# Designing a minibinder for mouse thiosulfate sulfurtransferase/rhodanese-like domain-containing protein 3

Target sequence: MLARLVLGTSGRAALGSVEPALGGLKSIWRCSQAFCSTPKGVTYRELKSLLNSKDIMLIDVRNTLEILEQGKIPGSINIPLDEVGEALQMNPVDFKEKYCQVKPSKSDRLVFSCLAGVRSKKAMDTAISLGFNSAQHYAGGWKEWVTYEISEEKQES

Starting binder: SRQTEEQLMNQVRRQILDKMRRAQRQGRKYRMSKRQRRQLRKVLRRAKRMGVSPKLVEFYEMFLKQQ

A model of the two together, with the target as the first chain:
């Protein structure tokens, strides 16, 4: 039993060896930030996986007309940037009435998205300041999502 | 999808109505920017082709006429 838990920890230690538990790992993350996700950002592949497993609430902070004109990441809800602060502070009944979703708890994983990452970072920072400490953002935004989705469609045929 | 289009258009309608109420309380009229009006006209043309609710189409046509 204990040896299997240690081996399970070894399997999780392999996952943990990817985790920044030591200062050396922070240096690796810093060197590769241009080409992989940061602790507060998610990549396209991570986002797609998280949406499929329903482990997050994806909040698109673009104006609603932008989404109508440009398109929507499936599974996202729209809370325009100028509404984010109020939305996260309103009571759960009002939130569900306005956004048709259960209001997230402060422990829930929120991922913010916009067109190209600027507004979503602002929304993420707002959420963190309100106690949503697991908030992240999809820096690639709608622009990146569309690019990768087109590439995946062509590979299917 | 038509359902997604209608859901988002209803969200915009609620946003417009809220802004109109705020403006009325301040003694002014809510007015969209030229860019927003252009976007809305494009969306409305597509929504008509998709067959969204006639009431929703009527709301937007009346709103744009008053802009």
């Amino acid at each position: 039993m204990l040896a299997r838990l240690v081996l399970g920890t070894s399997g999780r230690a392999a996952l943990g060896s990817v985790e920044p538990a030591l200062g050396g790992l922070k240096s690796i993350w810093r060197c590769s930030q241009a080409f992989c996700s940061t602790p507060k950002g998610v990549t396209y592949r991570e986002l797609k996986s998280l949406l499929n497993s329903k482990d997050i609430m994806l909040i698109d902070v673009r104006n609603t007309l932008e989404i109508l004109e440009q398109g929507k990441i499936p599974g996202s809800i729209n809370i325009p940037l100028d509404e984010v602060g109020e939305a996260l502070q309103m009571n759960p009944v009002d939130f569900k009435e306005k956004y048709c979703q259960v209001k997230p708890s402060k422990s829930d994983r929120l991922v913010f998205s916009c067109l190209a990452g600027v507004r979503s970072k602002k929304a993420m920072d707002t959420a963190i300041s309100l106690g949503f400490n697991s908030a992240q953002h999809y820096a690639g935004g709608w622009k990146e999502w569309v690019t990768y989705e087109i590439s995946e469609e062509k590979q299917e045929s | 999808s038509r359902q997604t289009e209608e859901q988002l258009m209803n969200q915009v309608r609620r946003q417009i109505l809220d802004k109109m109420r705020r403006a009325q309380r301040q003694g002014r009229k809510y007015r969209m920017s030229k860019r927003q009006r252009r976007q809305l006209r494009k969306v409305l043309r597509r929504a008509k082709r998709m067959g969204v609710s006639p009431k929703l189409v009527e709301f937007y046509e009346m709103f744009l006429k008053q802009q």

Every structure and outcome here is a prediction drawn from a modelled interface, and none is a measurement.

## 1. Position 39

What follows from swapping Q to A at position 39, in the binder's second helix? The swap is predicted to improve binding, and this variant becomes the incumbent, the design that later swaps build on. Q39 hydrogen-bonds to target E69, whereas A39 rests against target L65 and E69. Since binder V12 and L40 also lose their packing on L65, and binder K42 its salt bridge to E69, the contacts do not readily explain the gain.

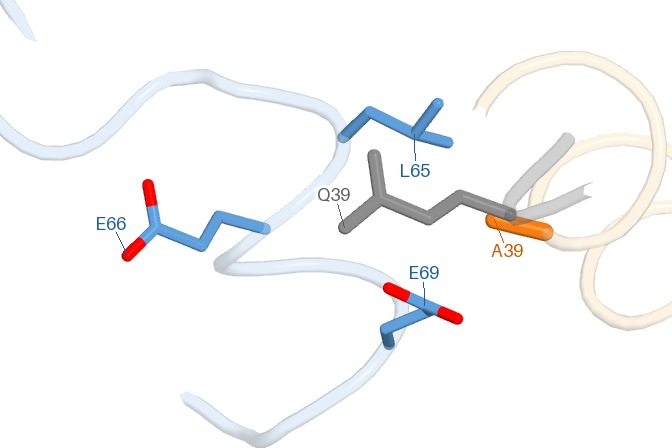
Q to A at position 39, with the old side chain gray, the new one orange, and target L65, E66 and E69 blue. Throughout, dashed lines are the polar contacts of just the one model drawn; the text counts only contacts that most of the models share.

## 2. Position 46

How does R to V at position 46, further along that helix, compare? It ranks worse, so R46 stays. The long arginine donates a hydrogen bond to the backbone of target L68, which valine's side chain cannot do. The binder shifts its pose, with V46 meeting target R4, L5 and V6, so the cost may reflect more than that bond.

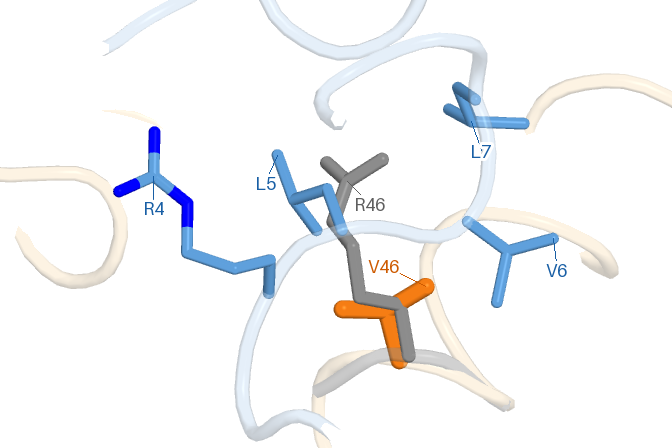
R to V at position 46, with the old binder laid onto the new pose near target R4, L5, V6 and L7.

## 3. Position 40

What about L to W at position 40, also in the second helix? This variant is expected to be a far weaker binder and is dropped. L40 only grazes target L65, while W40 lies against target L65 and L68. Contacts change along the binder's first helix too, suggesting that the bulky ring disturbs how both helices sit.

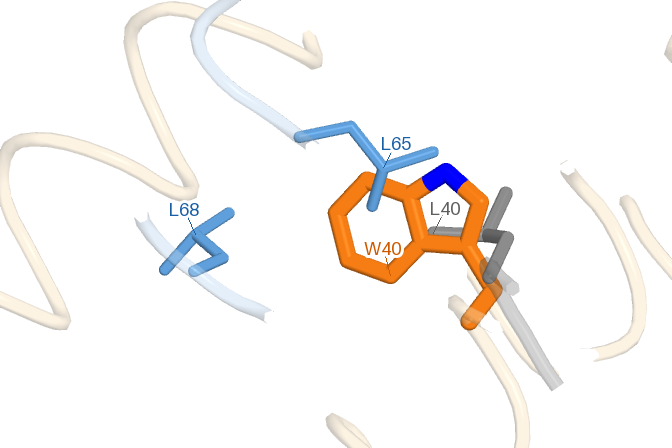
L to W at position 40, beside target L65 and L68.

## 4. Position 14

What does a charge reversal in the first helix do, R to D at position 14? Predicted binding hardly changes, and the incumbent stands. R14 forms a salt bridge with target E83 but also lies against the like-charged target K98; D14 makes no lasting contact. Losing an attraction and a repulsion together may roughly cancel out.

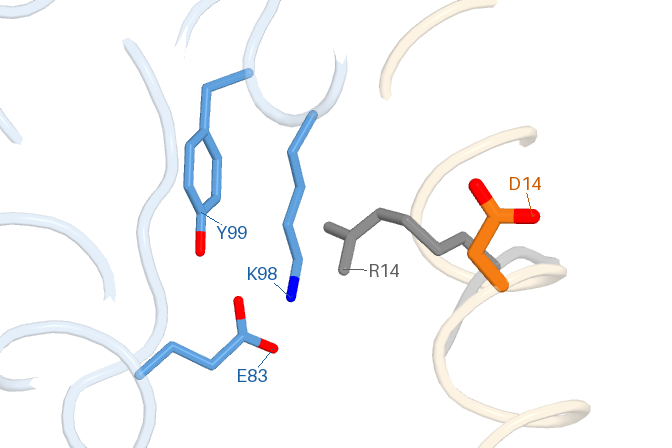
R to D at position 14, with target E83, K98 and Y99.

## 5. Position 11

Where does Q to L at position 11, in the first helix, leave the design? It ranks far worse, and Q11 is retained. Glutamine's amide hydrogen-bonds to both the backbone and side chain of target N78. Leucine preserves the packing against target T64 but cannot make those bonds, the likely reason for the drop.

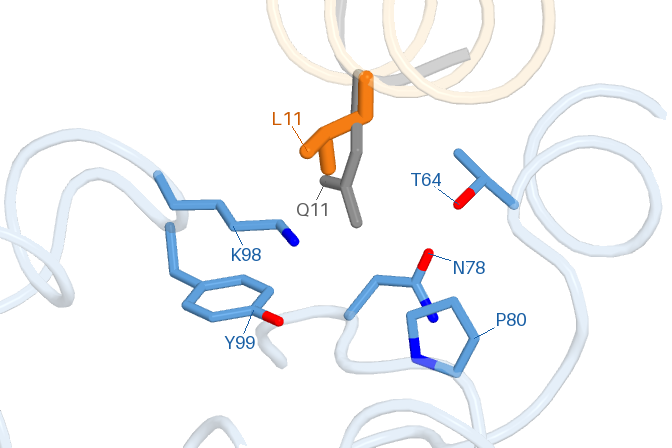
Q to L at position 11, with target T64, N78, P80, K98 and Y99.

## 6. Position 5

And E to Y at position 5, early in the first helix? This swap is predicted to improve binding slightly, giving a new incumbent. E5 already touches target L68; Y5 does so while also hydrogen-bonding to its backbone. A ring with a hydroxyl plausibly suits both parts of that leucine, and binder L40 and V43 gain contact with target L65 as well.

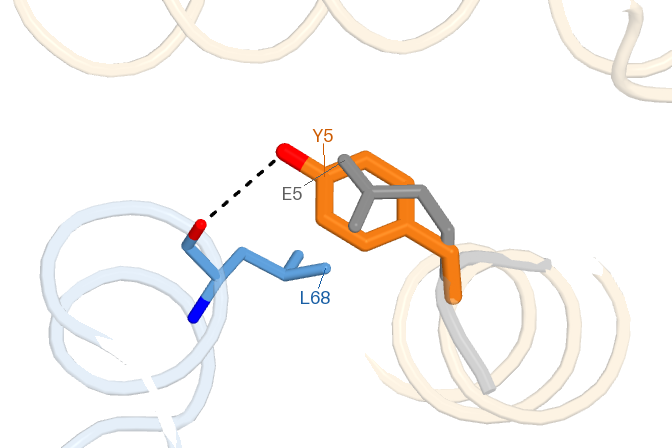
E to Y at position 5, beside target L68.

## 7. Position 11

How does Q to Y at position 11 fare? A far weaker binder is expected, so the incumbent remains. Y11 touches target T64, P80, K98 and Y99 and hydrogen-bonds to target E83. However, glutamine's bonds to target N78 and T64 disappear, as does the bond from binder Q15 to T64. Broader contact apparently cannot replace this polar arrangement.

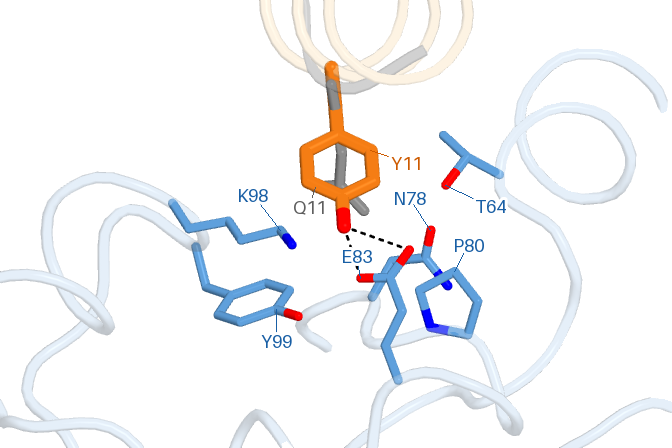
Q to Y at position 11, among target T64, N78, P80, E83, K98 and Y99.

## 8. Position 4

What comes of T to Y at position 4, near the binder's N-terminus? The swap is predicted to impair binding and is set aside. Either residue lies against target K72, so the larger ring finds no new partner. Some packing is added elsewhere, and the contacts leave the decline unexplained.

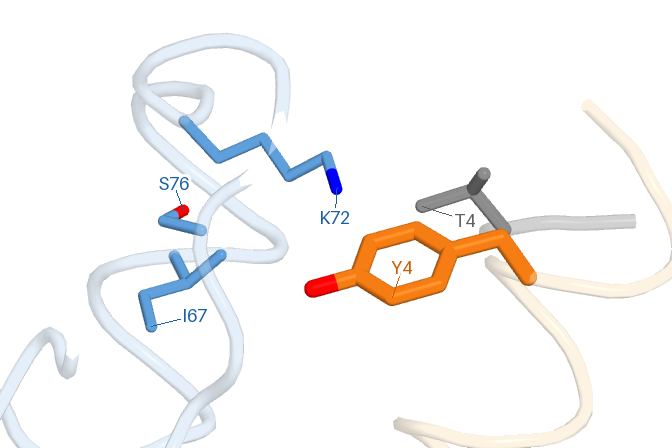
T to Y at position 4, with target I67, K72 and S76.

## 9. Position 15

What would you expect from Q to L at position 15, a helical turn beyond binder Q11? The variant ranks far worse, and Q15 stays. Glutamine hydrogen-bonds to target T64 and E83, while leucine has no stable contact with the target. This site, too, appears to need a side chain with a polar tip.

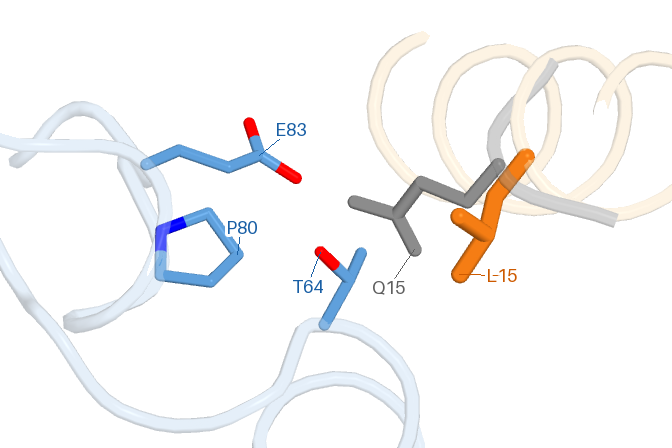
Q to L at position 15, with target T64, P80 and E83.

## 10. Position 39

What happens when A to Q at position 39 restores the starting residue? It ranks about level with the incumbent, which keeps A39. Q39 maintains contact with target L65 and regains its hydrogen bond to target E69, but binder V43 loses its packing against both. Alanine's earlier advantage may therefore depend on the surrounding design, which now carries Y5.

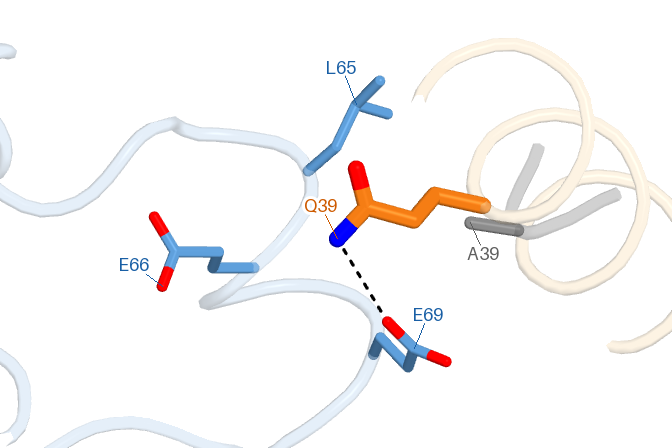
A to Q at position 39, with target L65, E66 and E69.

## 11. Position 4

How does the design respond to T to Q at position 4? It is expected to be a weaker binder, so T4 is kept. Threonine sits against target K72, which the longer glutamine only brushes. Binder Q11 also loses hold of target T64, and binder R14 its bond to the backbone of target K98. With tyrosine also ranking worse, a compact residue seems to fit best here.

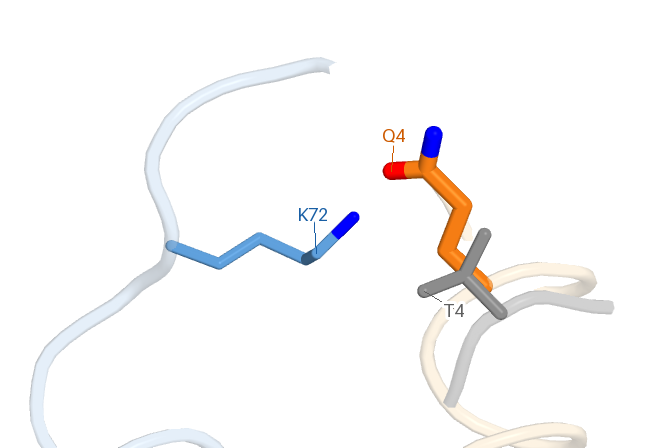
T to Q at position 4, beside target K72.

## 12. Position 39

What of A to V at position 39? It ranks slightly better and becomes the incumbent. A39 touches target L65, whereas V39 leans on target E69, and binder V43 loses contact with L65. The branched side chain may fit against the carbon portion of the glutamate a little more snugly.

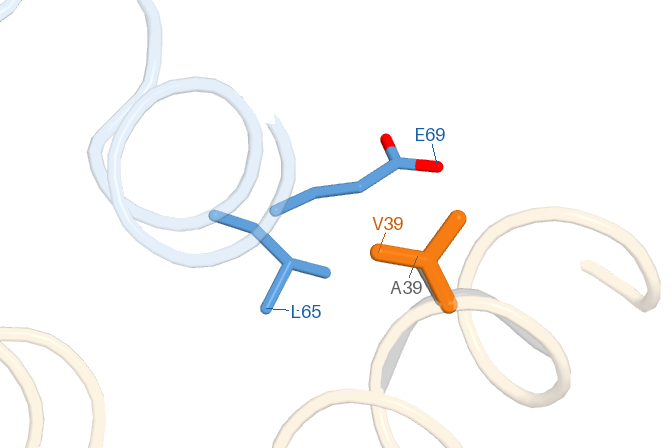
A to V at position 39, with target L65 and E69.

## 13. Position 12

Back in the first helix, what does V to L at position 12 do? It is predicted to improve binding slightly, and the incumbent takes on L12. Both residues pack against target T64. Elsewhere, binder K42 gains contact with target E69 while binder Q11 lets go of T64. Leucine may fill the space better, though the contacts offer no clear reason.

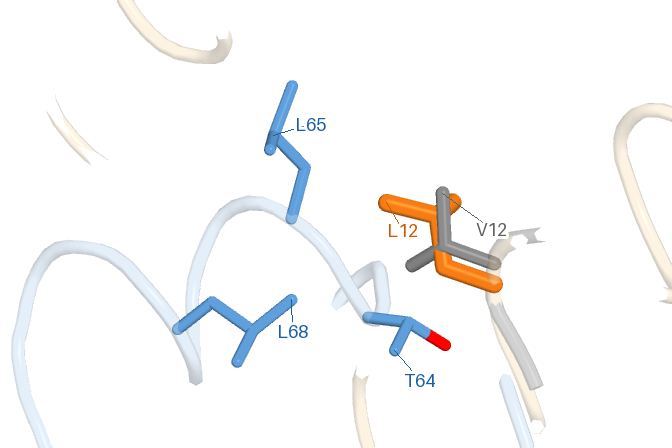
V to L at position 12, with target T64, L65 and L68.

## 14. Position 9

How does M to Y at position 9, in the same helix, turn out? Expected binding is about the same, and M9 stays. The ring lies against target L68 just as methionine does. Binder Y5 moves its hydrogen bond from the backbone of L68 to that of target K72, possibly an even trade.

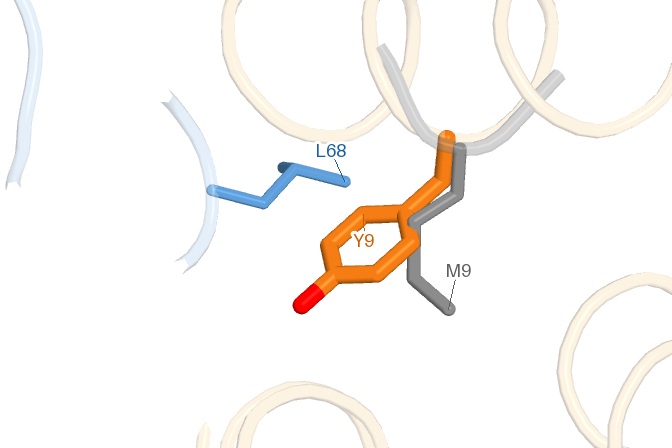
M to Y at position 9, beside target L68.

## 15. Position 9

And what if M to G at position 9 removes the side chain? The variant ranks about the same, leaving the incumbent in place. G9 scarcely reaches target L68, and binder R46 loses its bond to that residue's backbone. Binder L12 now meets L68 and binder L8 meets target I67, which may compensate.

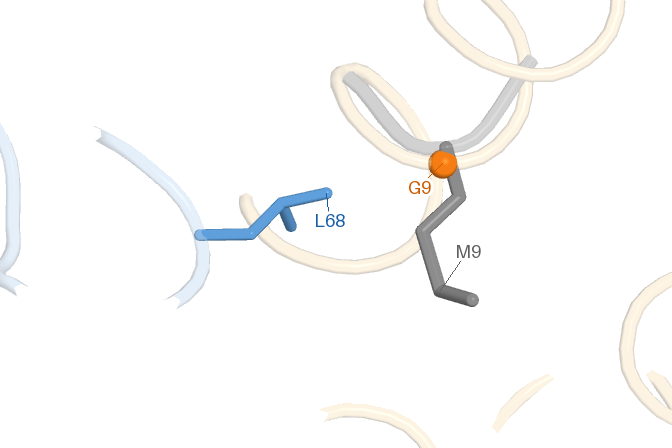
M to G at position 9, beside target L68.

## What the target wants from a binder

The best design overall is variant 13, which combines E to Y at position 5, V to L at position 12 and Q to V at position 39. It is expected to be a far stronger binder than the start, and its interface is modelled with confidence.

Final binder: SRQTYEQLMNQLRRQILDKMRRAQRQGRKYRMSKRQRRVLRKVLRRAKRMGVSPKLVEFYEMFLKQQ

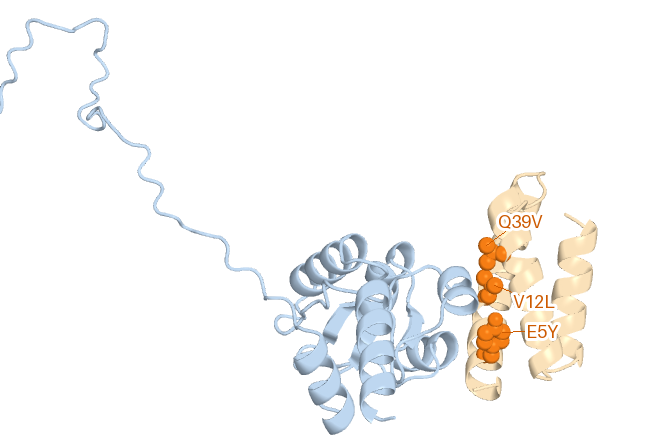
The final complex, with the target pale blue, the binder pale orange and the side chains that differ from the start as orange spheres.

The predictions favor glutamine at binder positions 11 and 15, hydrogen-bonding to target N78 and T64 respectively. Beside these, they favor moderately sized nonpolar residues: binder L8, L12, V39, L40 and V43 cover the target helix bearing T64, L65, L68 and E69. Around that patch, they prefer a compact T4 against target K72, with binder Y5 and R46 reaching the backbone of target L68. Binder positions 9 and 14 tolerate the swaps tried.

The predictions argue against leucine or tyrosine at binder position 11, leucine at 15, tryptophan at 40, valine at 46, and tyrosine or glutamine at 4. Touching more of this target does not by itself improve predicted binding, which appears to depend on well-placed hydrogen bonds and side chains sized to their sites.